# Remodelling an antibody Fv against archease

The target was the protein archease from the TACK group of archaea. All structures and binding effects described here were computed, not measured.

Target sequence: MKRFEFLEHTSDAYVAAYGRTLEEAFENAALAMFEVMTDTSKVEPRERFEVSATGFDLYSLLYNWLEELLIIYYVNNVLLSRFKVREIAREGEEYHIAGEAYGEPFDPSRHEQRVEVKAVTYSLMEIKEKDGEYEVRVVFDI

Starting Fv: VH: QVQLQQSGAELVRPGTSVKVSCKASGYKFTDGDMEWIKQRPGQGLEWIGVIGPHRGRTNYNEKFRVKATLTADKSSSTAYMQLSSLTSDDSAVYFCARRPLFYWGQGTLVTVSA VL: DIVMTQAAPSVPVTPGESVSISCRSSKSLDDKFYVDRLFWFLQRPGQSPQVLIYRIDWRVSGVPDRFSGSGSGTAFTLRISRVEAEDVGVYYCMQEYRRPLTFGSGTRLEIK

Predicted starting complex, target first:
């Protein structure tokens, strides 16, 4: 199963990410976001980071999940290459996500510098389920 | 840089309504949810609600669900909050704030006076 | 609604000393979901609030390292070492674990 693919966009990075579960689609969207910035296959999953977020709908949950990971990148000067969503759940009017991400400090001698993701956006955002498979689409501002 | 510019102070009469604006710049308006927060003098901060630019979705603190209406105009990168049936309890400074790291606007003073 | 309590409405401090500001939640912020979204804000006189700390202990870029956060469950602390005049203002904690978002009542830092 393809994890993600980049779609055509005139100025930003547009991604479709896939999963057999919604959790897996969110994981693969995170992987795609970091693939915009580097070759994630060259990033060792050495250091573990806890990640959690809430949202008032699934769109804000996807946005906040990805933004929390981007904050980890900026604050800790790390690249991330492995993502695990333990749970996406709804409690009342709120959606919750809990998981973890793995990576290592940025090292310019080992890690490719492609383009930097400035922000996650709601532009063209989609969350779809068809035939028991999930697809999320998101635009990253570069 | 991210900047939220709110409309100016309002002096209004009881029973009327007022609309506060929050214009976003330094990022795409579609990049984040917009929170609205009320601050009465000496009484701390109260969350009013949130509007997401994706399909204009909103979620309100039940306390404000009848009082406040949040809208957004993507073409002008502006979020709006309308307060209805104003009373003296509505006199406060109102802030917009951008998610997820909470960049705050400068605040808009609303004074409800007979 | 989750009630956030800051028991001290004000704390006086001598410049150069350290202070701690406490915040308690009416429910554990990590009792069902692993969520660590506890924020600290500073509101200086005449200004809008600004974020200092998120995720209990993560300083926002540009915040001096004399600000630190700690805590878990229902009890949280903001520590300010070597207090300076520019630190005067009201400090609020806020939870983003469950809507409605709720703030503590604020703790005013005053220079003696």
């Amino acid at each position: 199963m393809k994890r993600f693919e980049f779609l055509e966009h005139t100025s930003d990075a547009y991604v479709a990410a896939y999963g057999r579960t919604l959790e897996e689609a969110f994981e693969n969207a995170a992987l795609a976001m970091f693939e915009v910035m580097t070759d994630t296959s060259k990033v060792e999953p050495r250091e573990r980071f806890e990640v959690s977020a809430t949202g008032f709908d699934l769109y804000s949950l996807l946005y906040n999940w990805l933004e929390e990971l981007l904050i980890i990148y900026y604050v800790n000067n790390v690249l991330l290459s492995r993502f695990k969503v333990r749970e996406i759940a709804r409690e009342g009017e709120e959606y919750h996500i809990a998981g973890e991400a793995y990576g290592e400090p940025f090292d310019p001698s080992r890690h490719e510098q492609r383009v930097e993701v400035k922000a996650v956006t709601y532009s063209l955002m989609e969350i779809k389920e068809k035939d028991g498979e999930y697809e999320v689409r998101v635009v990253f501002d570069i | 840089q991210v900047q939220l510019q709110q409309s100016g102070a309002e002096l209004v009469r009881p029973g009327t309504s007022v609309k506060v604006s929050c214009k976003a710049s330094g990022y795409k308006f579609t990049d984040g949810d917009m929170e609205w927060i009320k601050q009465r003098p000496g009484q701390g901060l109260e969350w009013i609600g949130v509007i997401g630019p994706h399909r204009g979705r909103t979620n309100y603190n039940e306390k404000f669900r009848v009082k406040a209406t949040l809208t957004a105009d993507k073409s002008s990168s502006t979020a709006y909050m309308q307060l209805s049936s104003l009373t003296s309890d509505d006199s406060a400074v109102y802030f917009c704030a951008r998610r997820p790291l909470f960049y705050w606007g400068q605040g808009t003073l609303v004074t409800v006076s007979a | 609604d989750i009630v956030m309590t800051q028991a001290a409405p004000s704390v006086p401090v001598t410049p150069g000393e350290s202070v701690s500001i406490s915040c308690r939640s009416s429910k554990s912020l990590d009792d069902k979901f692993y969520v660590d979204r506890l924020f600290w804000f500073l509101q200086r006189p005449g200004q809008s609030p600004q974020v200092l700390i998120y995720r209990i202990d993560w300083r926002v870029s540009g915040v001096p390292d004399r600000f630190s956060g700690s805590g878990s469950g229902t009890a949280f602390t903001l520590r300010i070492s070597r207090v300076e005049a520019e630190d005067v203002g009201v400090y609020y904690c806020m939870q983003e674990y469950r809507r409605p978002l709720t703030f503590g009542s604020g703790t005013r830092l005053e220079i003696k």

Numbering is sequential along each chain; binder residues carry VH or VL, and unprefixed residues are the target's.

In the starting pose, CDR-H1 and CDR-H2 lay over the target loops bearing Phe56 and Tyr122. CDR-H3 and CDR-L2 met a helical face around Ile71 and Val75, while CDR-L1 and CDR-L3 reached across strands carrying Ser52, Glu94 and His96.

## 1. VH Arg57His

VH Arg57, in CDR-H2, lay against Phe56 and formed a salt bridge with Asp57. Histidine rendered the modelled Fv far less sticky toward the target. No reliable pose emerged, leaving the cause uncertain.

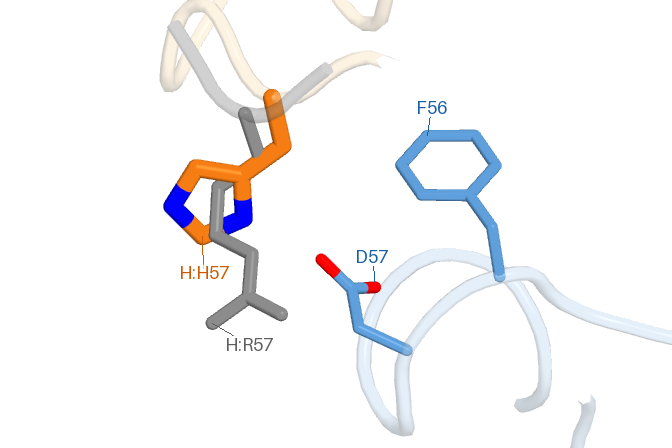
VH Arg57His beside Phe56 and Asp57, with the old side chain gray, the new one orange and target residues blue. Throughout, dashed lines are the polar contacts of just the one model drawn; only those that persist from model to model count as bonds in the text.

## 2. VH Asp31Asn/Arg57His

The same histidine came with a change at VH Asp31, in CDR-H1, which touched Tyr63 and Thr121 and sat near Asp141. In silico, the pair raised affinity and became the incumbent.

VH Asn31 hydrogen-bonded to the Val120 backbone, and VH His57 kept Phe56. Hydrogen bonds to Tyr122 and a salt bridge to Asp12 went, but VH Arg55 now paired with Asp57 and VH Arg98 with Glu67. Only the asparagine distinguished this from variant 1; it perhaps eased repulsion from Asp141 and let the loops resettle.

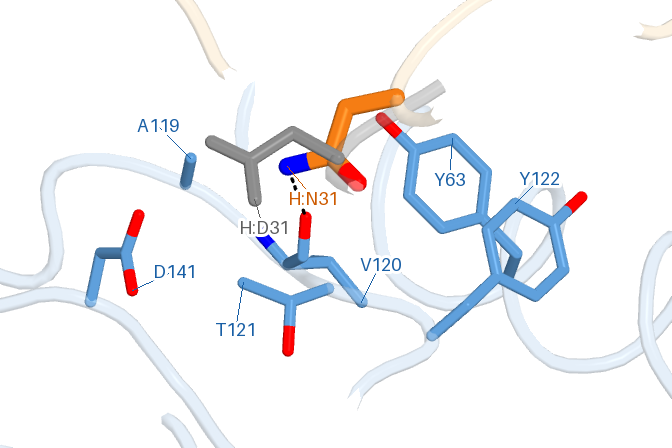
VH Asp31Asn with Tyr63, Val120, Thr121 and Asp141.

## 3. VH Thr30Ile

VH Thr30, in CDR-H1, by now only grazed Tyr122. Predicted affinity improved, and isoleucine was carried forward. It made no lasting contact itself, but VH Val50 reached Phe56, VH Arg98 bonded to Tyr63 and VH Phe102 met Ile71, suggesting an indirect effect on how the loops sat.

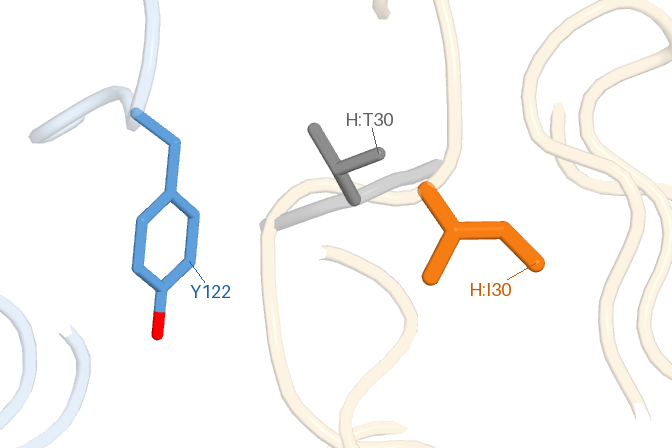
VH Thr30Ile near Tyr122.

## 4. VH Asn31Asp

VH Asn31 rested on Tyr63. Restoring aspartate left the modelled Fv less sticky, so the incumbent stood. The aspartate added hydrogen bonds to Tyr63 and the Tyr122 backbone, while VH Phe102 left Ile71. Those bonds may not have repaid the cost of desolvating a charge.

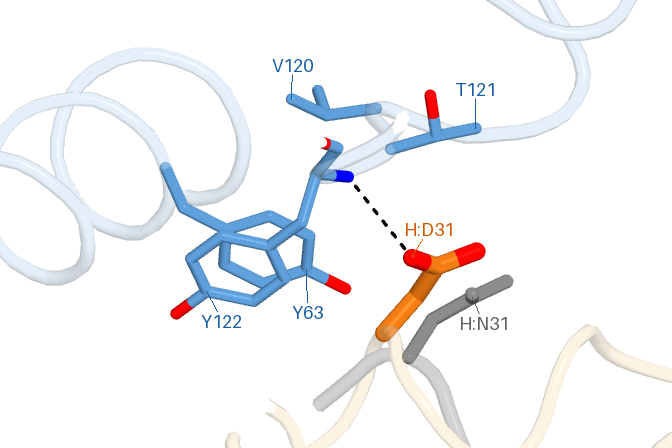
VH Asn31Asp with Tyr63, Thr121 and Tyr122.

## 5. VH Ile51Leu/Asn59Asp

Both CDR-H2 residues brushed Phe56, and VH Asn59 also skimmed Glu94. In silico, affinity fell sharply. The leucine held no contact and the aspartate stayed marginal. A carboxylate near Glu94 was plausibly unwelcome, though the leucine could also have disturbed the loop.

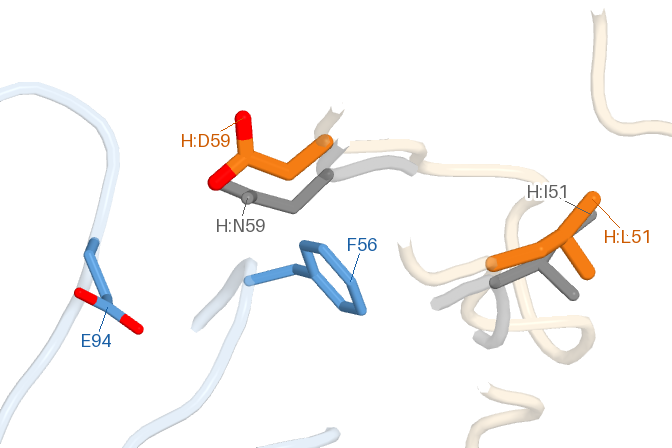
VH Ile51Leu/Asn59Asp with Phe56 and Glu94.

## 6. VL Arg37Leu/Tyr54Glu

VL Arg37, in CDR-L1, bonded to Ser52 and paired with Glu68; framework VL Tyr54 bonded to Glu68 and leaned on Ile71. Predicted affinity worsened greatly, and the pose became uncertain. Removing two partners of Glu68 while adding a like charge nearby was the likely cause.

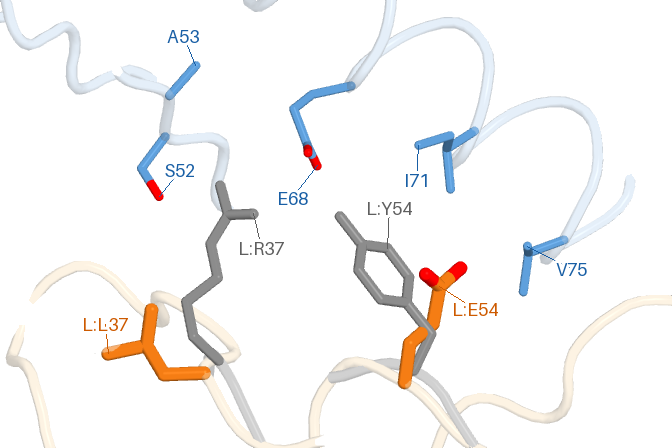
VL Arg37Leu/Tyr54Glu laid onto the earlier design's pose, with Ser52, Glu68 and Ile71.

## 7. VL Tyr34Arg

VL Tyr34, in CDR-L1, lay across Thr54 and His96. Arginine left the modelled Fv about as sticky as before and was not adopted. It kept Thr54, bonded to His96 and formed a salt bridge with Glu94, apparently an even trade for aromatic packing.

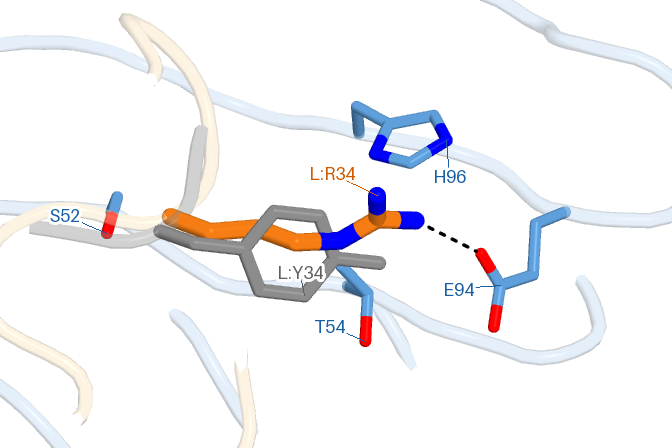
VL Tyr34Arg with Thr54, Glu94 and His96.

## 8. VH Asp33Ile/Arg55Trp

VH Asp33, in CDR-H1, lightly touched Phe56, Asn64 and Tyr122; VH Arg55, in CDR-H2, paired with Asp57. Computed affinity dropped steeply, with no dependable pose. The missing charge pair or the added hydrophobic bulk could have been responsible.

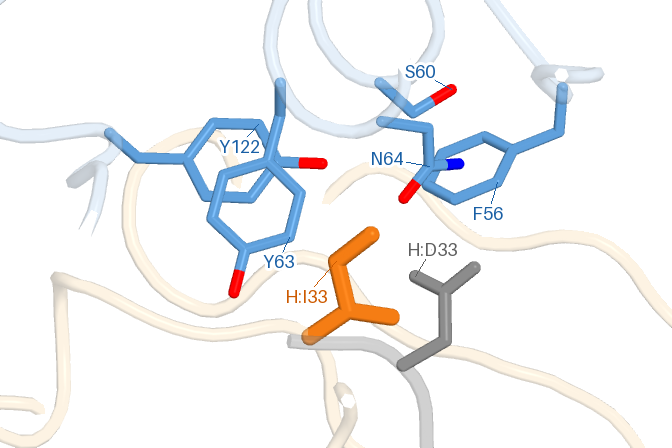
VH Asp33Ile with Phe56, Asn64 and Tyr122.

## 9. VH Asn31Asp/VL Pro100Arg

VH Asn31 rested on Tyr63, whereas VL Pro100, in CDR-L3, had no stable target contact. Predicted affinity improved, and both substitutions entered the incumbent.

The aspartate bound as in variant 4, so the difference lay with VL Arg100, although it too stayed off the target. Its neighbour VL Arg99 gained Thr54 and VL Trp58 reached Asn76, while VH Arg98 lost Glu67 and VL Arg37 lost Ser52. Replacing proline may have freed CDR-L3 to reposition.

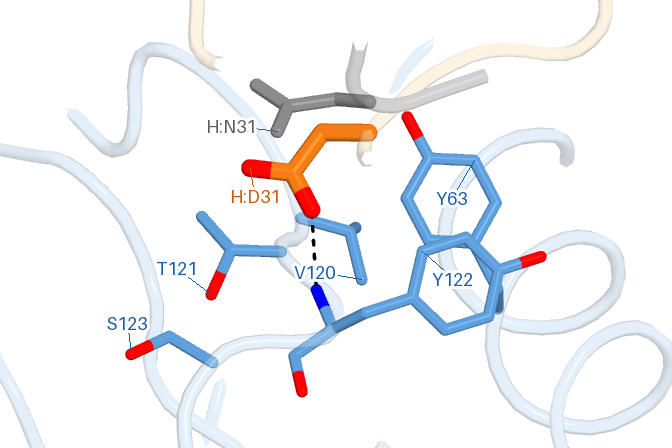
VH Asn31Asp with Tyr63, Thr121, Tyr122 and Ser123.

## 10. VL Phe33Tyr/Arg37Tyr

In CDR-L1, VL Phe33 nestled among Glu87, His96, Ile97 and Ala98, its backbone bonded to Ser52; VL Arg37 paired with Glu68. The tyrosines made the modelled Fv much less sticky and its placement unreliable. A crowded hydroxyl at VL 33 and the loss of charge at VL 37 were both plausible causes.

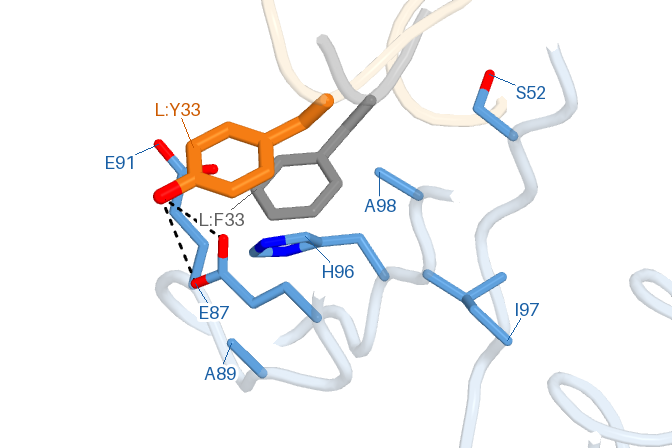
VL Phe33Tyr with Ser52, Glu87, His96, Ile97 and Ala98.

## 11. VL Glu96Gly/Arg99Asn

In CDR-L3, VL Glu96 made no persistent contact, while VL Arg99 stretched along Thr54, Gly55, Phe56 and Glu94. In silico, the pair lowered affinity. Asparagine hydrogen-bonded to Thr54 and Glu94 but lacked the arginine's broad packing, and glycine may have loosened the loop.

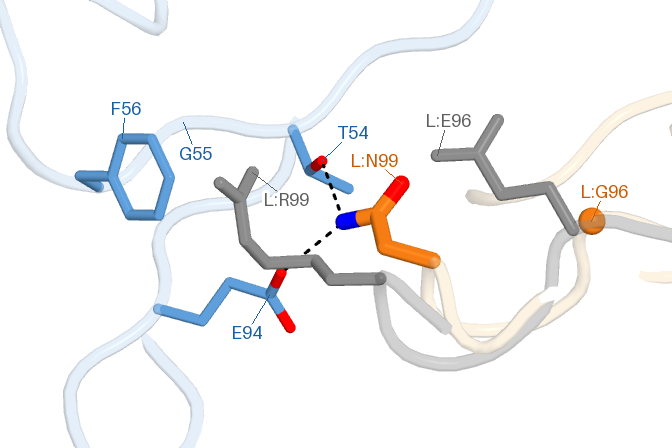
VL Glu96Gly/Arg99Asn with Thr54, Gly55, Phe56 and Glu94.

## 12. VH Arg55Ser

VH Arg55 paired with Asp57 and lay against Tyr59. Predicted affinity worsened. Serine only grazed Phe56 and Asp57, while VH His54 lost Tyr59 and VH His57 lost Asp57. The long cationic side chain probably anchored this stretch of CDR-H2.

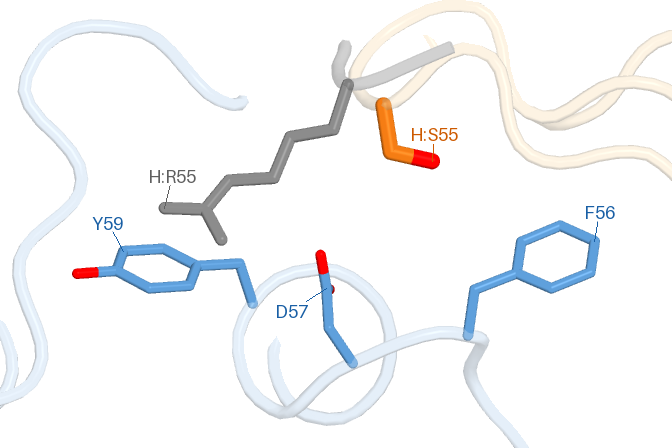
VH Arg55Ser with Phe56, Asp57 and Tyr59.

## 13. VL Phe33Thr/Val60Tyr

VL Phe33 covered the patch around His96, and VL Val60, in CDR-L2, skimmed Val75. The pair rendered the modelled Fv far less sticky. Threonine retained only His96, the tyrosine found no partner, and VL Arg99 slipped off Glu94. Losing the ring seemed the likelier cause, though it was not isolated.

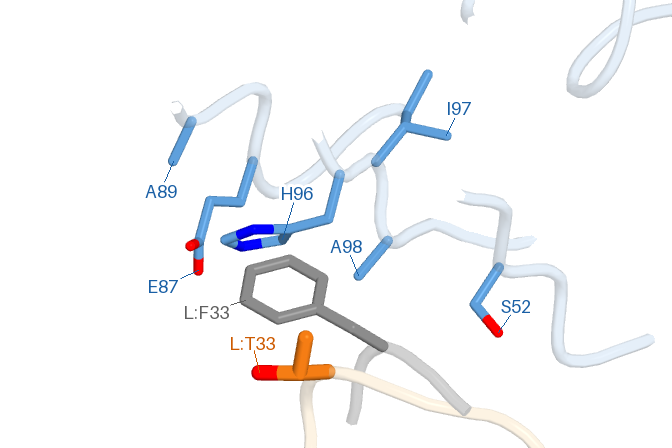
VL Phe33Thr with Glu87, His96, Ile97 and Ala98.

## 14. VH Asp31Phe/Asp33Gly

VH Asp31 hydrogen-bonded with Tyr63 and the Tyr122 backbone; VH Asp33 brushed Phe56 and Tyr122. Computed affinity fell a long way. Phenylalanine lay against Tyr63 and Ala119 without those bonds, and glycine held no contact. Lost polar contacts and a more flexible CDR-H1 may both have contributed.

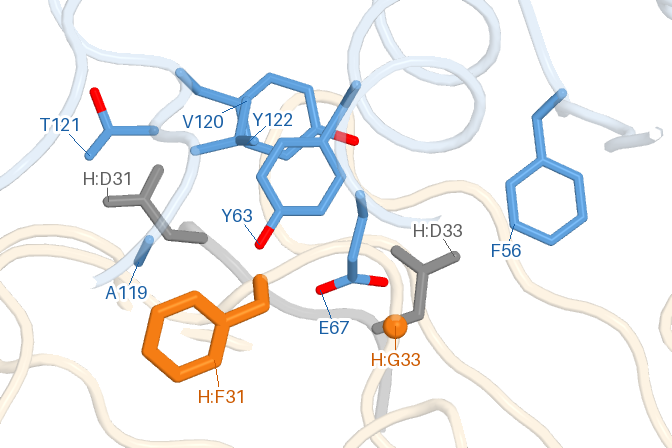
VH Asp31Phe/Asp33Gly with Phe56, Tyr63, Ala119 and Tyr122.

## 15. VL Phe33Leu/Arg55Lys

VL Phe33 sat against the target's strands, and VL Arg55, in CDR-L2, bonded to the Glu50 backbone. Predicted affinity worsened greatly. Leucine scarcely reached Ser52 and Ala98, lysine turned to Glu68, and VL Lys32 lost its salt bridge with Glu87. Preserving hydrophobicity and charge was apparently not enough without the original shapes.

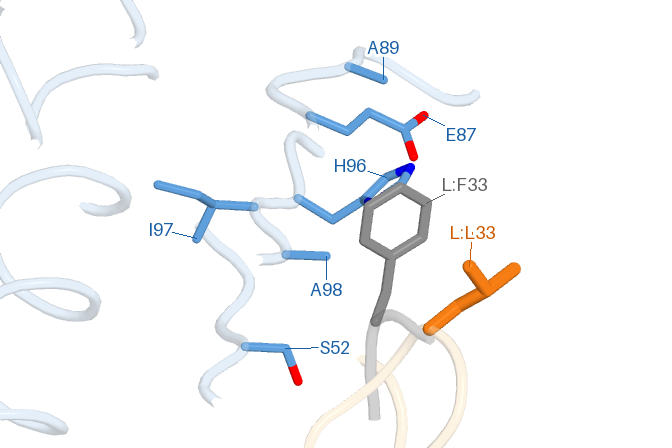
VL Phe33Leu with Ser52, Glu87, His96 and Ala98.

## 16. VH Arg99Leu/VL Tyr34Lys

VH Arg99, in CDR-H3, lightly touched Asn64 and Glu67, while VL Tyr34 covered Thr54 and His96. The modelled Fv became less sticky. Leucine made no lasting contact and lysine merely grazed Ser52. Unlike the arginine in variant 7, lysine did not replace the tyrosine's contacts, which may explain part of the decline.

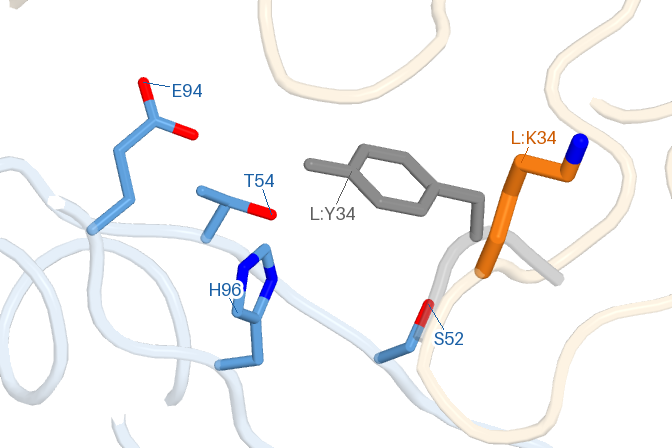
VL Tyr34Lys with Ser52, Thr54, Glu94 and His96.

## The final design

Variant 9 was the best overall, with predicted binding far better than the start. It carried VH Thr30Ile/Arg57His and VL Pro100Arg, with VH 31 back at its original aspartate.

Final Fv: VH: QVQLQQSGAELVRPGTSVKVSCKASGYKFIDGDMEWIKQRPGQGLEWIGVIGPHRGHTNYNEKFRVKATLTADKSSSTAYMQLSSLTSDDSAVYFCARRPLFYWGQGTLVTVSA VL: DIVMTQAAPSVPVTPGESVSISCRSSKSLDDKFYVDRLFWFLQRPGQSPQVLIYRIDWRVSGVPDRFSGSGSGTAFTLRISRVEAEDVGVYYCMQEYRRRLTFGSGTRLEIK

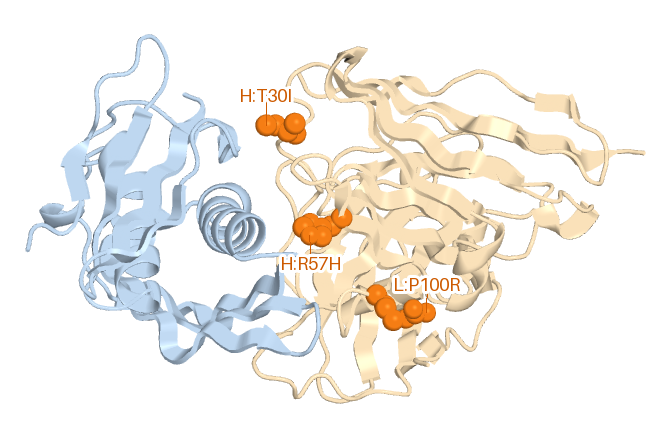
The final complex, with the target pale blue, the binder pale orange and side chains that differ from the start as orange spheres.

## What this target wants from a binder

The predictions favored cationic side chains facing the target's acids: VH Arg55 at Asp57, VL Arg37 at Glu68 and VL Lys32 at Glu87. They also favored aromatic packing, with VL Phe33 beside His96 and Ala98, and VH Phe102, VL Tyr54 and VL Trp58 along the helix around Ile71. Long arginines suited VL 55, at the Glu50 backbone, and VL 99, across Thr54 to Phe56. Of these, only VH Arg55 was substituted alone; the rest were inferred from paired substitutions or contacts.

VH 31 suited a small polar residue, asparagine or aspartate depending on context, and VL 34 accepted tyrosine or arginine. VH Ile30 and VL Arg100 were favored without steady target contacts, so supporting positions deserve attention.

The predictions disfavored variants that replaced VL Phe33, removed the partners of Asp57 or Glu68 without compensation, put acids near Glu68 or Glu94, or introduced glycine into the loops. Context mattered, however: VH Arg57His was strongly disfavored alone, yet remained in the best design.